Designing a nanobody against a Xenopus pyrin domain protein

The target is a pyrin domain-containing protein from Xenopus tropicalis: MGKTTWDALVLTLGNLPPEKFIMFKGKLNNFNVPGINRVTRSELEGKSVIDVADLLIRRYTKAKGIQVTLMVLAEIGEREACEELREALKGVEDYNEPMETADSMR

The starting binder is a nanobody (VHH): QVQLVESGGGLVQAGGSLRLSCAASGSLFSFLNVGWYRQAPGKQRDFLAVISFVGRTKYADSVKGRFTISRDNAKNTAYLQMNSLKVEDTAVYYCAANGLLDPDYVYWGQGTQVTVSS

Co-folded model of the target and the binder:
């Protein structure tokens, strides 16, 4: 496996049944993150798994993109896909999730 | 909304072990980073350990090798295993979790007292 955040997203989304990937895009279109422009239907229409993985990273960055992906997968009932993504990320070296420090919890 | 409740604190002799639990309410736990902090009277709150929503961990140097953070998303619970306890580990221990996709919003537990006697 190529061991990047992008690789983990492509693997996870690519393993979805086609109808579940369509549902994923629909839920992503309706997913709001404060301070980040919502992904529009025109940005998602006709887009492949690869295009959507790129979009998740570019729109949300790696850590937030993973969190959005996990939440959308959960909303469409894909719990096993969520756990597969979490497991795939254990071996990824380019992934830096935000972690709290004492200064950021004041 | 998420509520966090710590448990497992108490009195223990130096060299002993305790396992703290942080039980979370609601369905959002698996999307949160969870950390452990402690505060002794009159001191600033100290970071101890964090486990991310994907299971990666980070530790303060002062506890590395003695403390282990873990999580069980099925039980909505995070844990802090504390070994080789010292009198200076005496403090109120807090779990904390940062919010969904708003990292400035932090949920805190009420705290649990750990007292290490010599």

The site takes in helical stretches of the target around Gln67 and Arg86, a loop bearing Phe31 and Val33, and a largely looped segment from Val92 to Met105. The nanobody meets it with all three CDRs and some framework. Residues are numbered sequentially along each chain, without an antibody numbering scheme.

All structures here, and all verdicts on whether binding rises, falls or holds, are computed rather than measured. Each design adds a few swaps to the parent, meaning the best binder so far, and is compared with it.

1. What happens when the starting binder takes F31H, V50F and L101Q? The design ranks far worse and cannot be placed on the target with confidence. In the parent, binder Phe31 in CDR1 rests on the target's Leu70, Met71 and Ala74, and Val50 in CDR2 lies against target Met99. Leu101 in CDR3 nestles among the target's Phe31, Val33, Lys64, Gln67 and Val68. Histidine and glutamine bring polar atoms to largely greasy surfaces, while phenylalanine adds bulk at position 50. Any of these could be responsible.

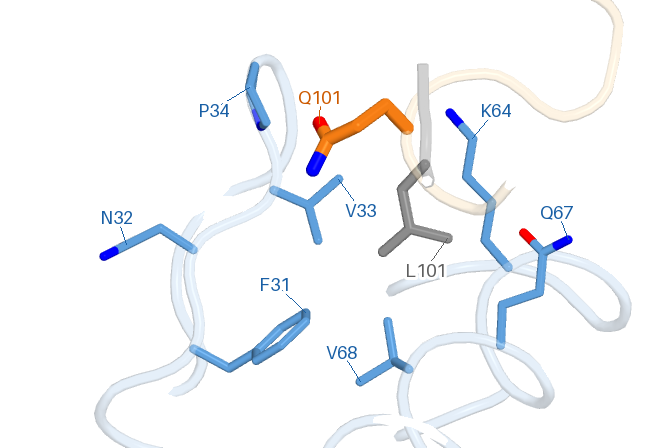
L101Q near target Phe31, Val33, Gln67 and Val68, with the old side chain gray, the new one orange and target residues blue. These views use one predicted model apiece and draw its polar contacts as dashes; the text follows the consensus of the predictions, so the two can differ.

2. How do S30G, V34I and V54T fare together? They are expected to reduce affinity. Binder Ser30 hydrogen-bonds to target Arg86 through both side chain and backbone, and glycine keeps only the backbone link. Binder Val54 leans on the target's Leu89 and Tyr95, whereas the more polar threonine holds on to Leu89 alone. Ile34 merely grazes target Met99, where valine had no lasting contact. The losses plausibly outweigh that small addition.

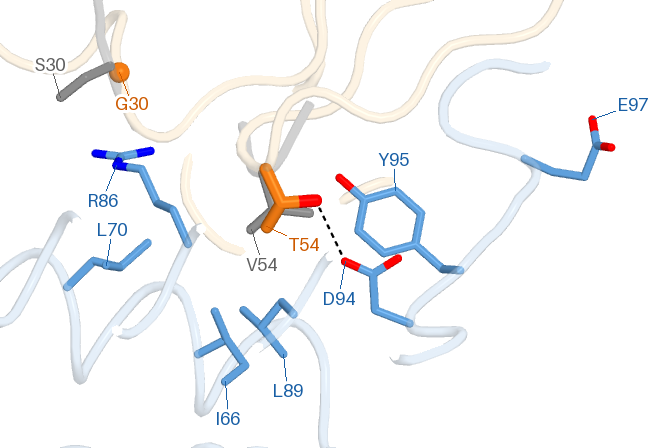
V54T and S30G with target Arg86, Leu89 and Tyr95.

3. What about L32I, S52I and F53S? This design is expected to be a much weaker binder, and its position on the target is uncertain. Binder Leu32 hardly meets target Gln67, but the CDR2 residues do more: Ser52 hydrogen-bonds to target Glu97, and Phe53 covers the target's Ile66, Gln67 and Leu70. Isoleucine has no hydroxyl to offer, and serine cannot fill the space of a ring, so these swaps are the likelier causes.

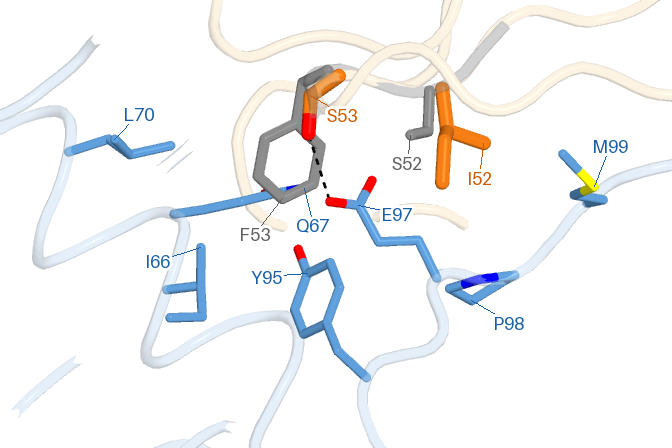
F53S and S52I with target Ile66, Gln67, Leu70 and Glu97.

4. Where do S52A, F53Q and R56Y leave CDR2? The design ranks worse, and no dependable binding arrangement emerges. Along with the hydroxyl at position 52 and the ring at 53, it gives up binder Arg56, which hydrogen-bonds to the target's backbone at Leu89, Val92 and Tyr95. Arginine's guanidinium group can donate to several carbonyls at once, which tyrosine cannot imitate. The swaps come together, so their shares are unknown.

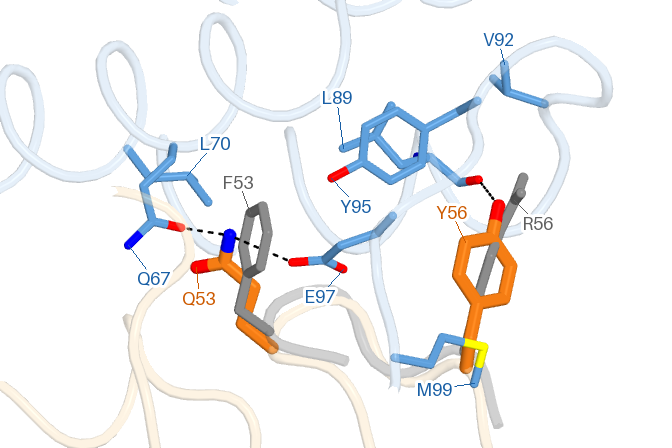
R56Y and F53Q with target Leu70, Leu89, Val92 and Tyr95.

5. How does CDR1 respond to S30P and F31L? Affinity is predicted to fall, and the model of the complex is unreliable. Proline lacks the hydroxyl that binder Ser30 presents to target Arg86, and it constrains the backbone. Leucine stays hydrophobic but has no flat ring to lay over the target's Leu70, Met71 and Ala74. Either a distorted loop or a poorer fit could explain the result.

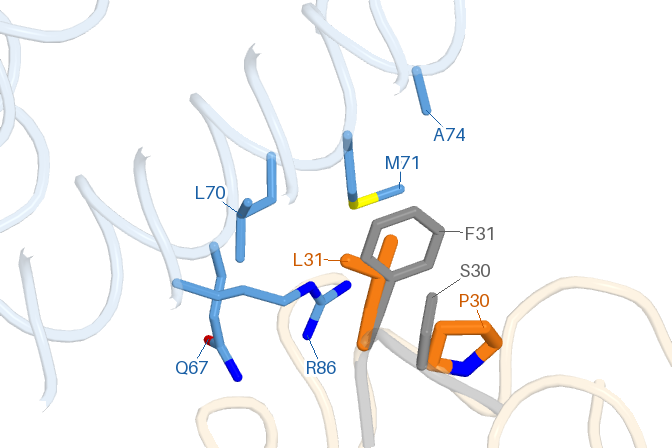
F31L and S30P with target Leu70, Met71, Ala74 and Arg86.

6. What comes of combining S30G, V54T and N98R? The combination is expected to enhance affinity, and it becomes the parent. In CDR3, binder Asn98 only brushes target Glu100, while the longer arginine lies along the target's Glu100 and Thr101 and hydrogen-bonds to their backbone. Binder Thr54 now hydrogen-bonds to target Glu97, in place of valine's contacts with Leu89 and Tyr95. Gly30 again keeps just the backbone link to target Arg86. Framework Tyr37 also gains hydrogen bonds to the target's Thr101 and Ala102. Design 2 shares S30G and V54T, so the difference lies in adding N98R, omitting V34I, or both.

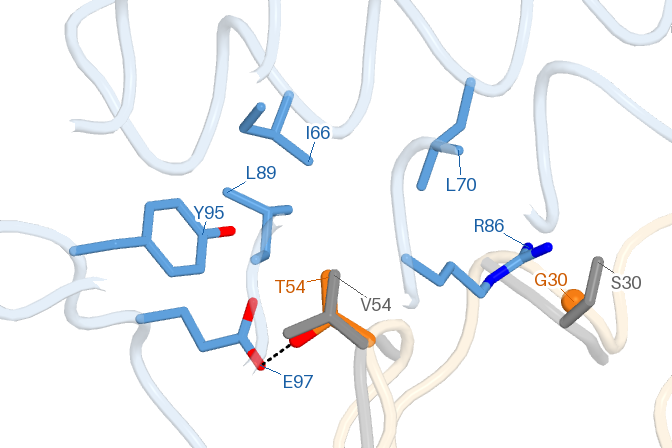
V54T and S30G with target Arg86, Leu89, Tyr95 and Glu97.

7. What do G30S and G99L do to this parent? The design ranks better and takes its place. Restoring binder Ser30 restores the side-chain hydrogen bond to target Arg86. In CDR3, Gly99 scarcely reaches target Gln67, whereas leucine has a side chain to press against it. Both swaps add contact and either may help, although binder Arg98 no longer packs against target Glu100.

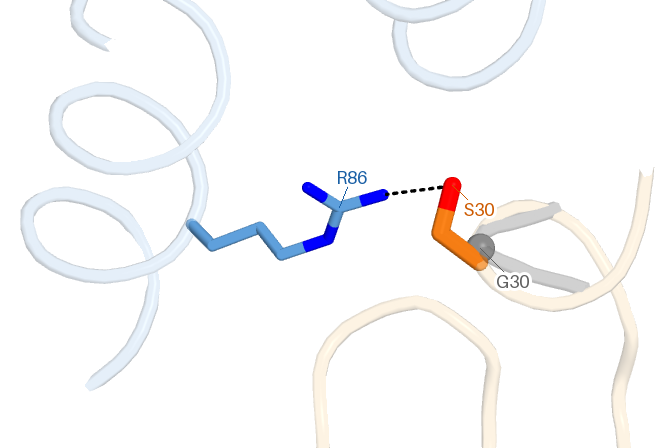
G30S beside target Arg86.

8. How do S30Q, S52G and R98N compare? The result is expected to be a stronger binder and is carried forward. Binder Gln30 bonds to target Arg86 much as serine does. Gly52 gives up serine's hydrogen bond to target Glu97 and most of its contact with Glu97 and Met99. Binder Arg98 has only glancing contacts by now, as does the asparagine that returns. These local changes do not explain the gain, but the neighbors offer a clue: binder Phe31 gains contact with target Ala74, Thr54 with Leu89, and the backbone of Phe53 bonds to Glu97. Glycine may let CDR2 settle more closely.

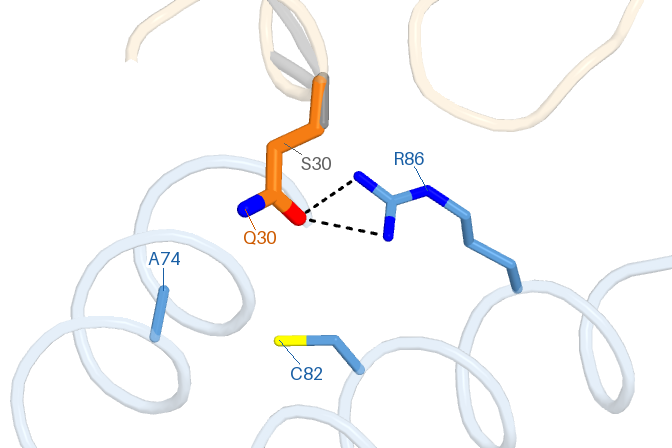
S30Q with target Ala74, Cys82 and Arg86.

9. What follows from L28I, L100V and L101D? A large drop in affinity is predicted. Binder Leu101 loses its whole nest around the target's Phe31, Val33 and Val68, and aspartate finds no stable partner. A charged group is costly to bury, which makes this swap the leading suspect. Binder Leu100 lies against the target's Ala63, Lys64 and Pro98; the shorter valine keeps only the Pro98 packing, and its backbone bond moves from Gln67 to Lys64. Ile28 forfeits a faint touch on target Met71.

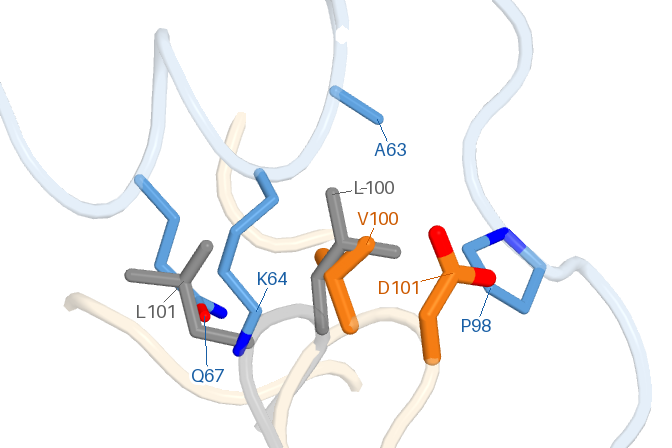
L101D and L100V with target Ala63, Lys64, Gln67 and Pro98, the old binder overlaid on the new pose.

10. What is the effect of G52Y and L99I? The design ranks far below the parent. Binder Tyr52 does pack against target Glu97, which glycine hardly reaches, but Ile99 only skims the target's Gln67, where leucine sat firmly. Elsewhere, binder Asn33 loses its hydrogen bond to the backbone of target Pro98, and framework Tyr37 shifts from target Thr101 to Met105. A large ring at position 52 may push this stretch of the target out of place.

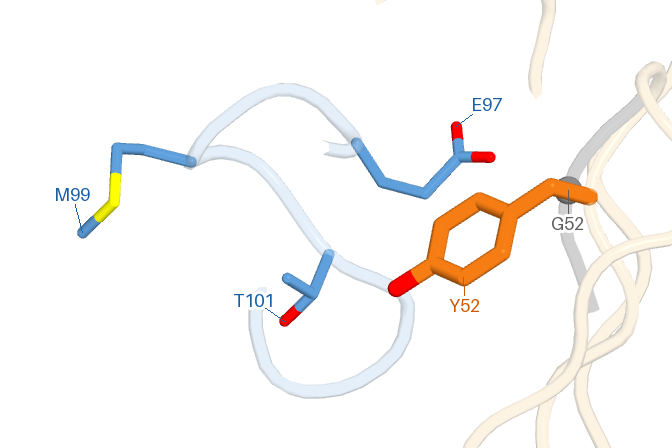
G52Y with target Glu97, Met99 and Thr101.

11. And if the swaps are F31W, T57W and L101Q? A much weaker binder is expected, with no trustworthy pose. Tryptophan may be too large for the seat that binder Phe31 occupies on the target's Leu70, Met71 and Ala74. It also adds bulk at binder Thr57, which only brushes target Met99. Glutamine again replaces hydrophobic Leu101. Every polar replacement there accompanies a steep fall, though none is tested alone.

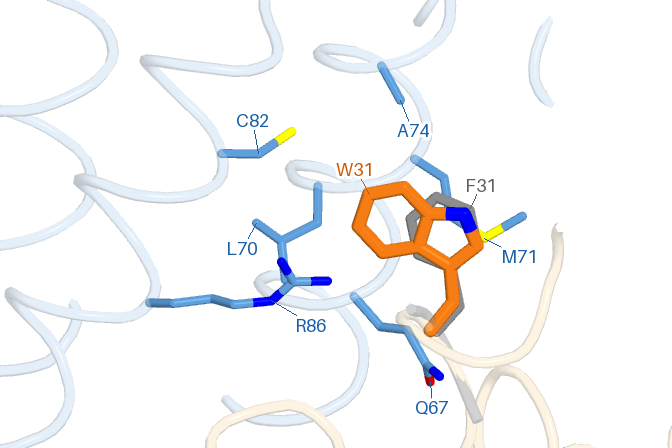
F31W with target Gln67, Leu70, Met71 and Ala74.

12. How does the binder take T54K and R56V? These swaps are expected to reduce affinity sharply. Binder Thr54 hydrogen-bonds to target Glu97 and packs against it, Leu89 and Tyr95. Lysine keeps only Tyr95, despite a charge that might seem suited to the glutamate. Val56 cannot reproduce arginine's bonds to the target's backbone and makes no lasting contact. The binder shifts on the target, suggesting that this pair helps fix its position.

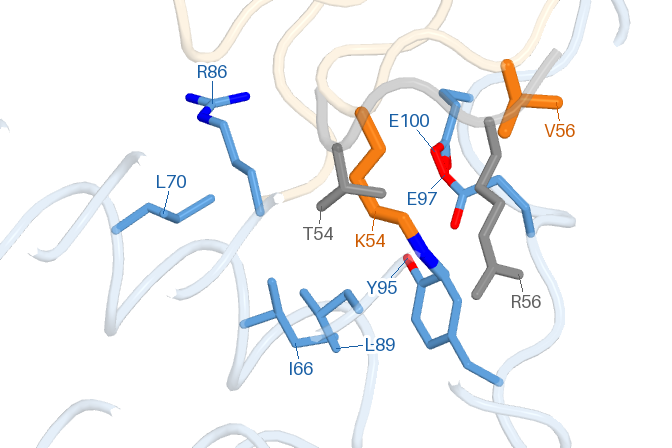
T54K and R56V with target Leu89, Tyr95 and Glu97.

13. What do V50I, R56S and L100W bring? The design ranks far worse. Binder Ile50 still meets target Met99, as valine does. Trp100 retains leucine's packing on the target's Ala63, Lys64 and Pro98 but loses the backbone bond to Gln67. Ser56 touches the target's Glu97 and Met99 without replacing arginine's hydrogen bonds. The loss of Arg56 is a likely cause, though tryptophan's bulk may also disturb CDR3, since binder Leu101 parts from target Phe31.

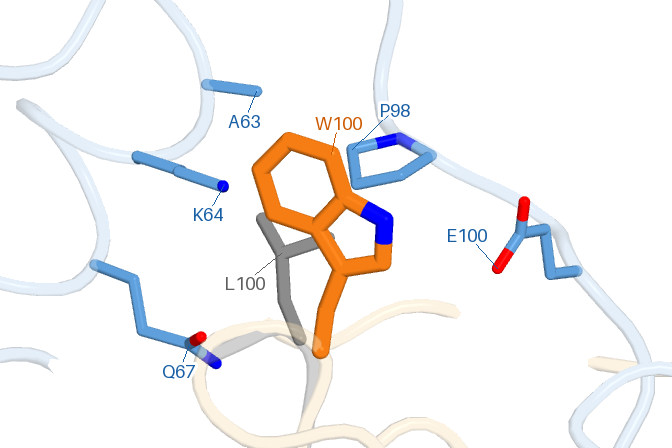
L100W with target Ala63, Lys64, Gln67 and Pro98.

14. Where does the pair L99I and D104A land? Predicted affinity is about unchanged, and the parent stays. Binder Ile99 again trades leucine's packing on target Gln67 for light touches on Gln67 and Met71. Neither aspartate nor alanine at binder position 104 engages the target steadily. Unless D104A hides a cost, isoleucine is tolerated, which points to G52Y as the main trouble in design 10.

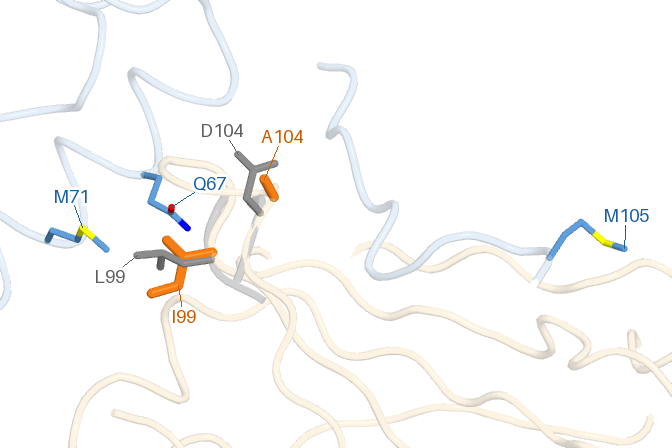
L99I and D104A with target Gln67, Met71 and Met105.

15. What results from T54Y, R56S and L99D? Binding is predicted to be far weaker, and the pose is in doubt. Tyrosine puts a large ring where compact binder Thr54 fits among the target's Leu89, Tyr95 and Glu97. Serine lacks Arg56's reach to the target's backbone, and aspartate places a charge where binder Leu99 rests on target Gln67. Each is a plausible liability.

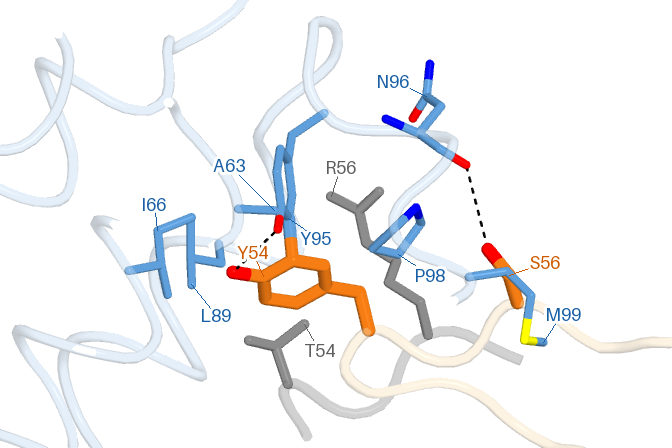
T54Y and R56S with target Leu89, Tyr95 and Met99.

16. How do F53H, T54S and L99F perform? They rank much worse than the parent. Binder His53 gains a hydrogen bond to target Tyr95 but abandons phenylalanine's packing on Ile66, Gln67 and Leu70. Ser54 keeps threonine's hydrogen bonds to target Glu97 yet, lacking the methyl group, loses its packing. Phe99 rests on target Met71 instead of Gln67. Polar contacts apparently do not make up for the lost nonpolar ones.

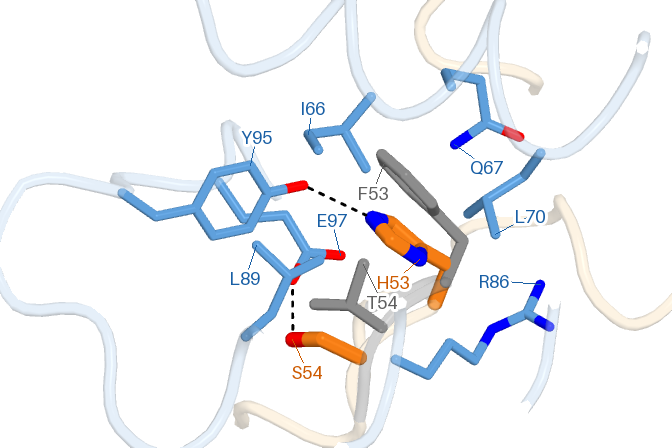
F53H and T54S with target Ile66, Leu70, Tyr95 and Glu97.

The best overall is design 8, which carries S30Q, S52G, V54T and G99L relative to the start. It ranks far better than the starting binder, and its interface is predicted with confidence.

Its sequence is: QVQLVESGGGLVQAGGSLRLSCAASGSLFQFLNVGWYRQAPGKQRDFLAVIGFTGRTKYADSVKGRFTISRDNAKNTAYLQMNSLKVEDTAVYYCAANLLLDPDYVYWGQGTQVTVSS

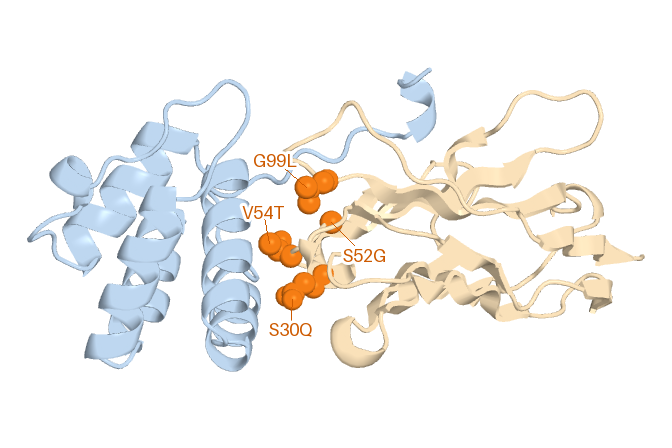
The whole final complex, with the target pale blue, the binder pale orange and side chains that differ from the start as orange spheres.

What, then, does this target want? The predictions favor hydrophobic side chains around its Gln67 helix: phenylalanine at binder positions 31 and 53, leucine at 100 and 101, and leucine or perhaps isoleucine at 99. They favor Arg56 reaching the target's backbone at Leu89, Val92 and Tyr95, and Thr54 combining packing with hydrogen bonds to target Glu97. Glutamine or serine at binder position 30 can bond to target Arg86, and glycine suits position 52 in the best design. Binder Asn33, Tyr37, Phe47 and Val50 support the target's stretch from Pro98 to Ala102.

The predictions argue against polar or charged replacements at binder positions 31, 53 and 101, bulk at 52 and 54, and any loss of Arg56. Because the swaps always come in groups, these preferences are inferences from the overall pattern.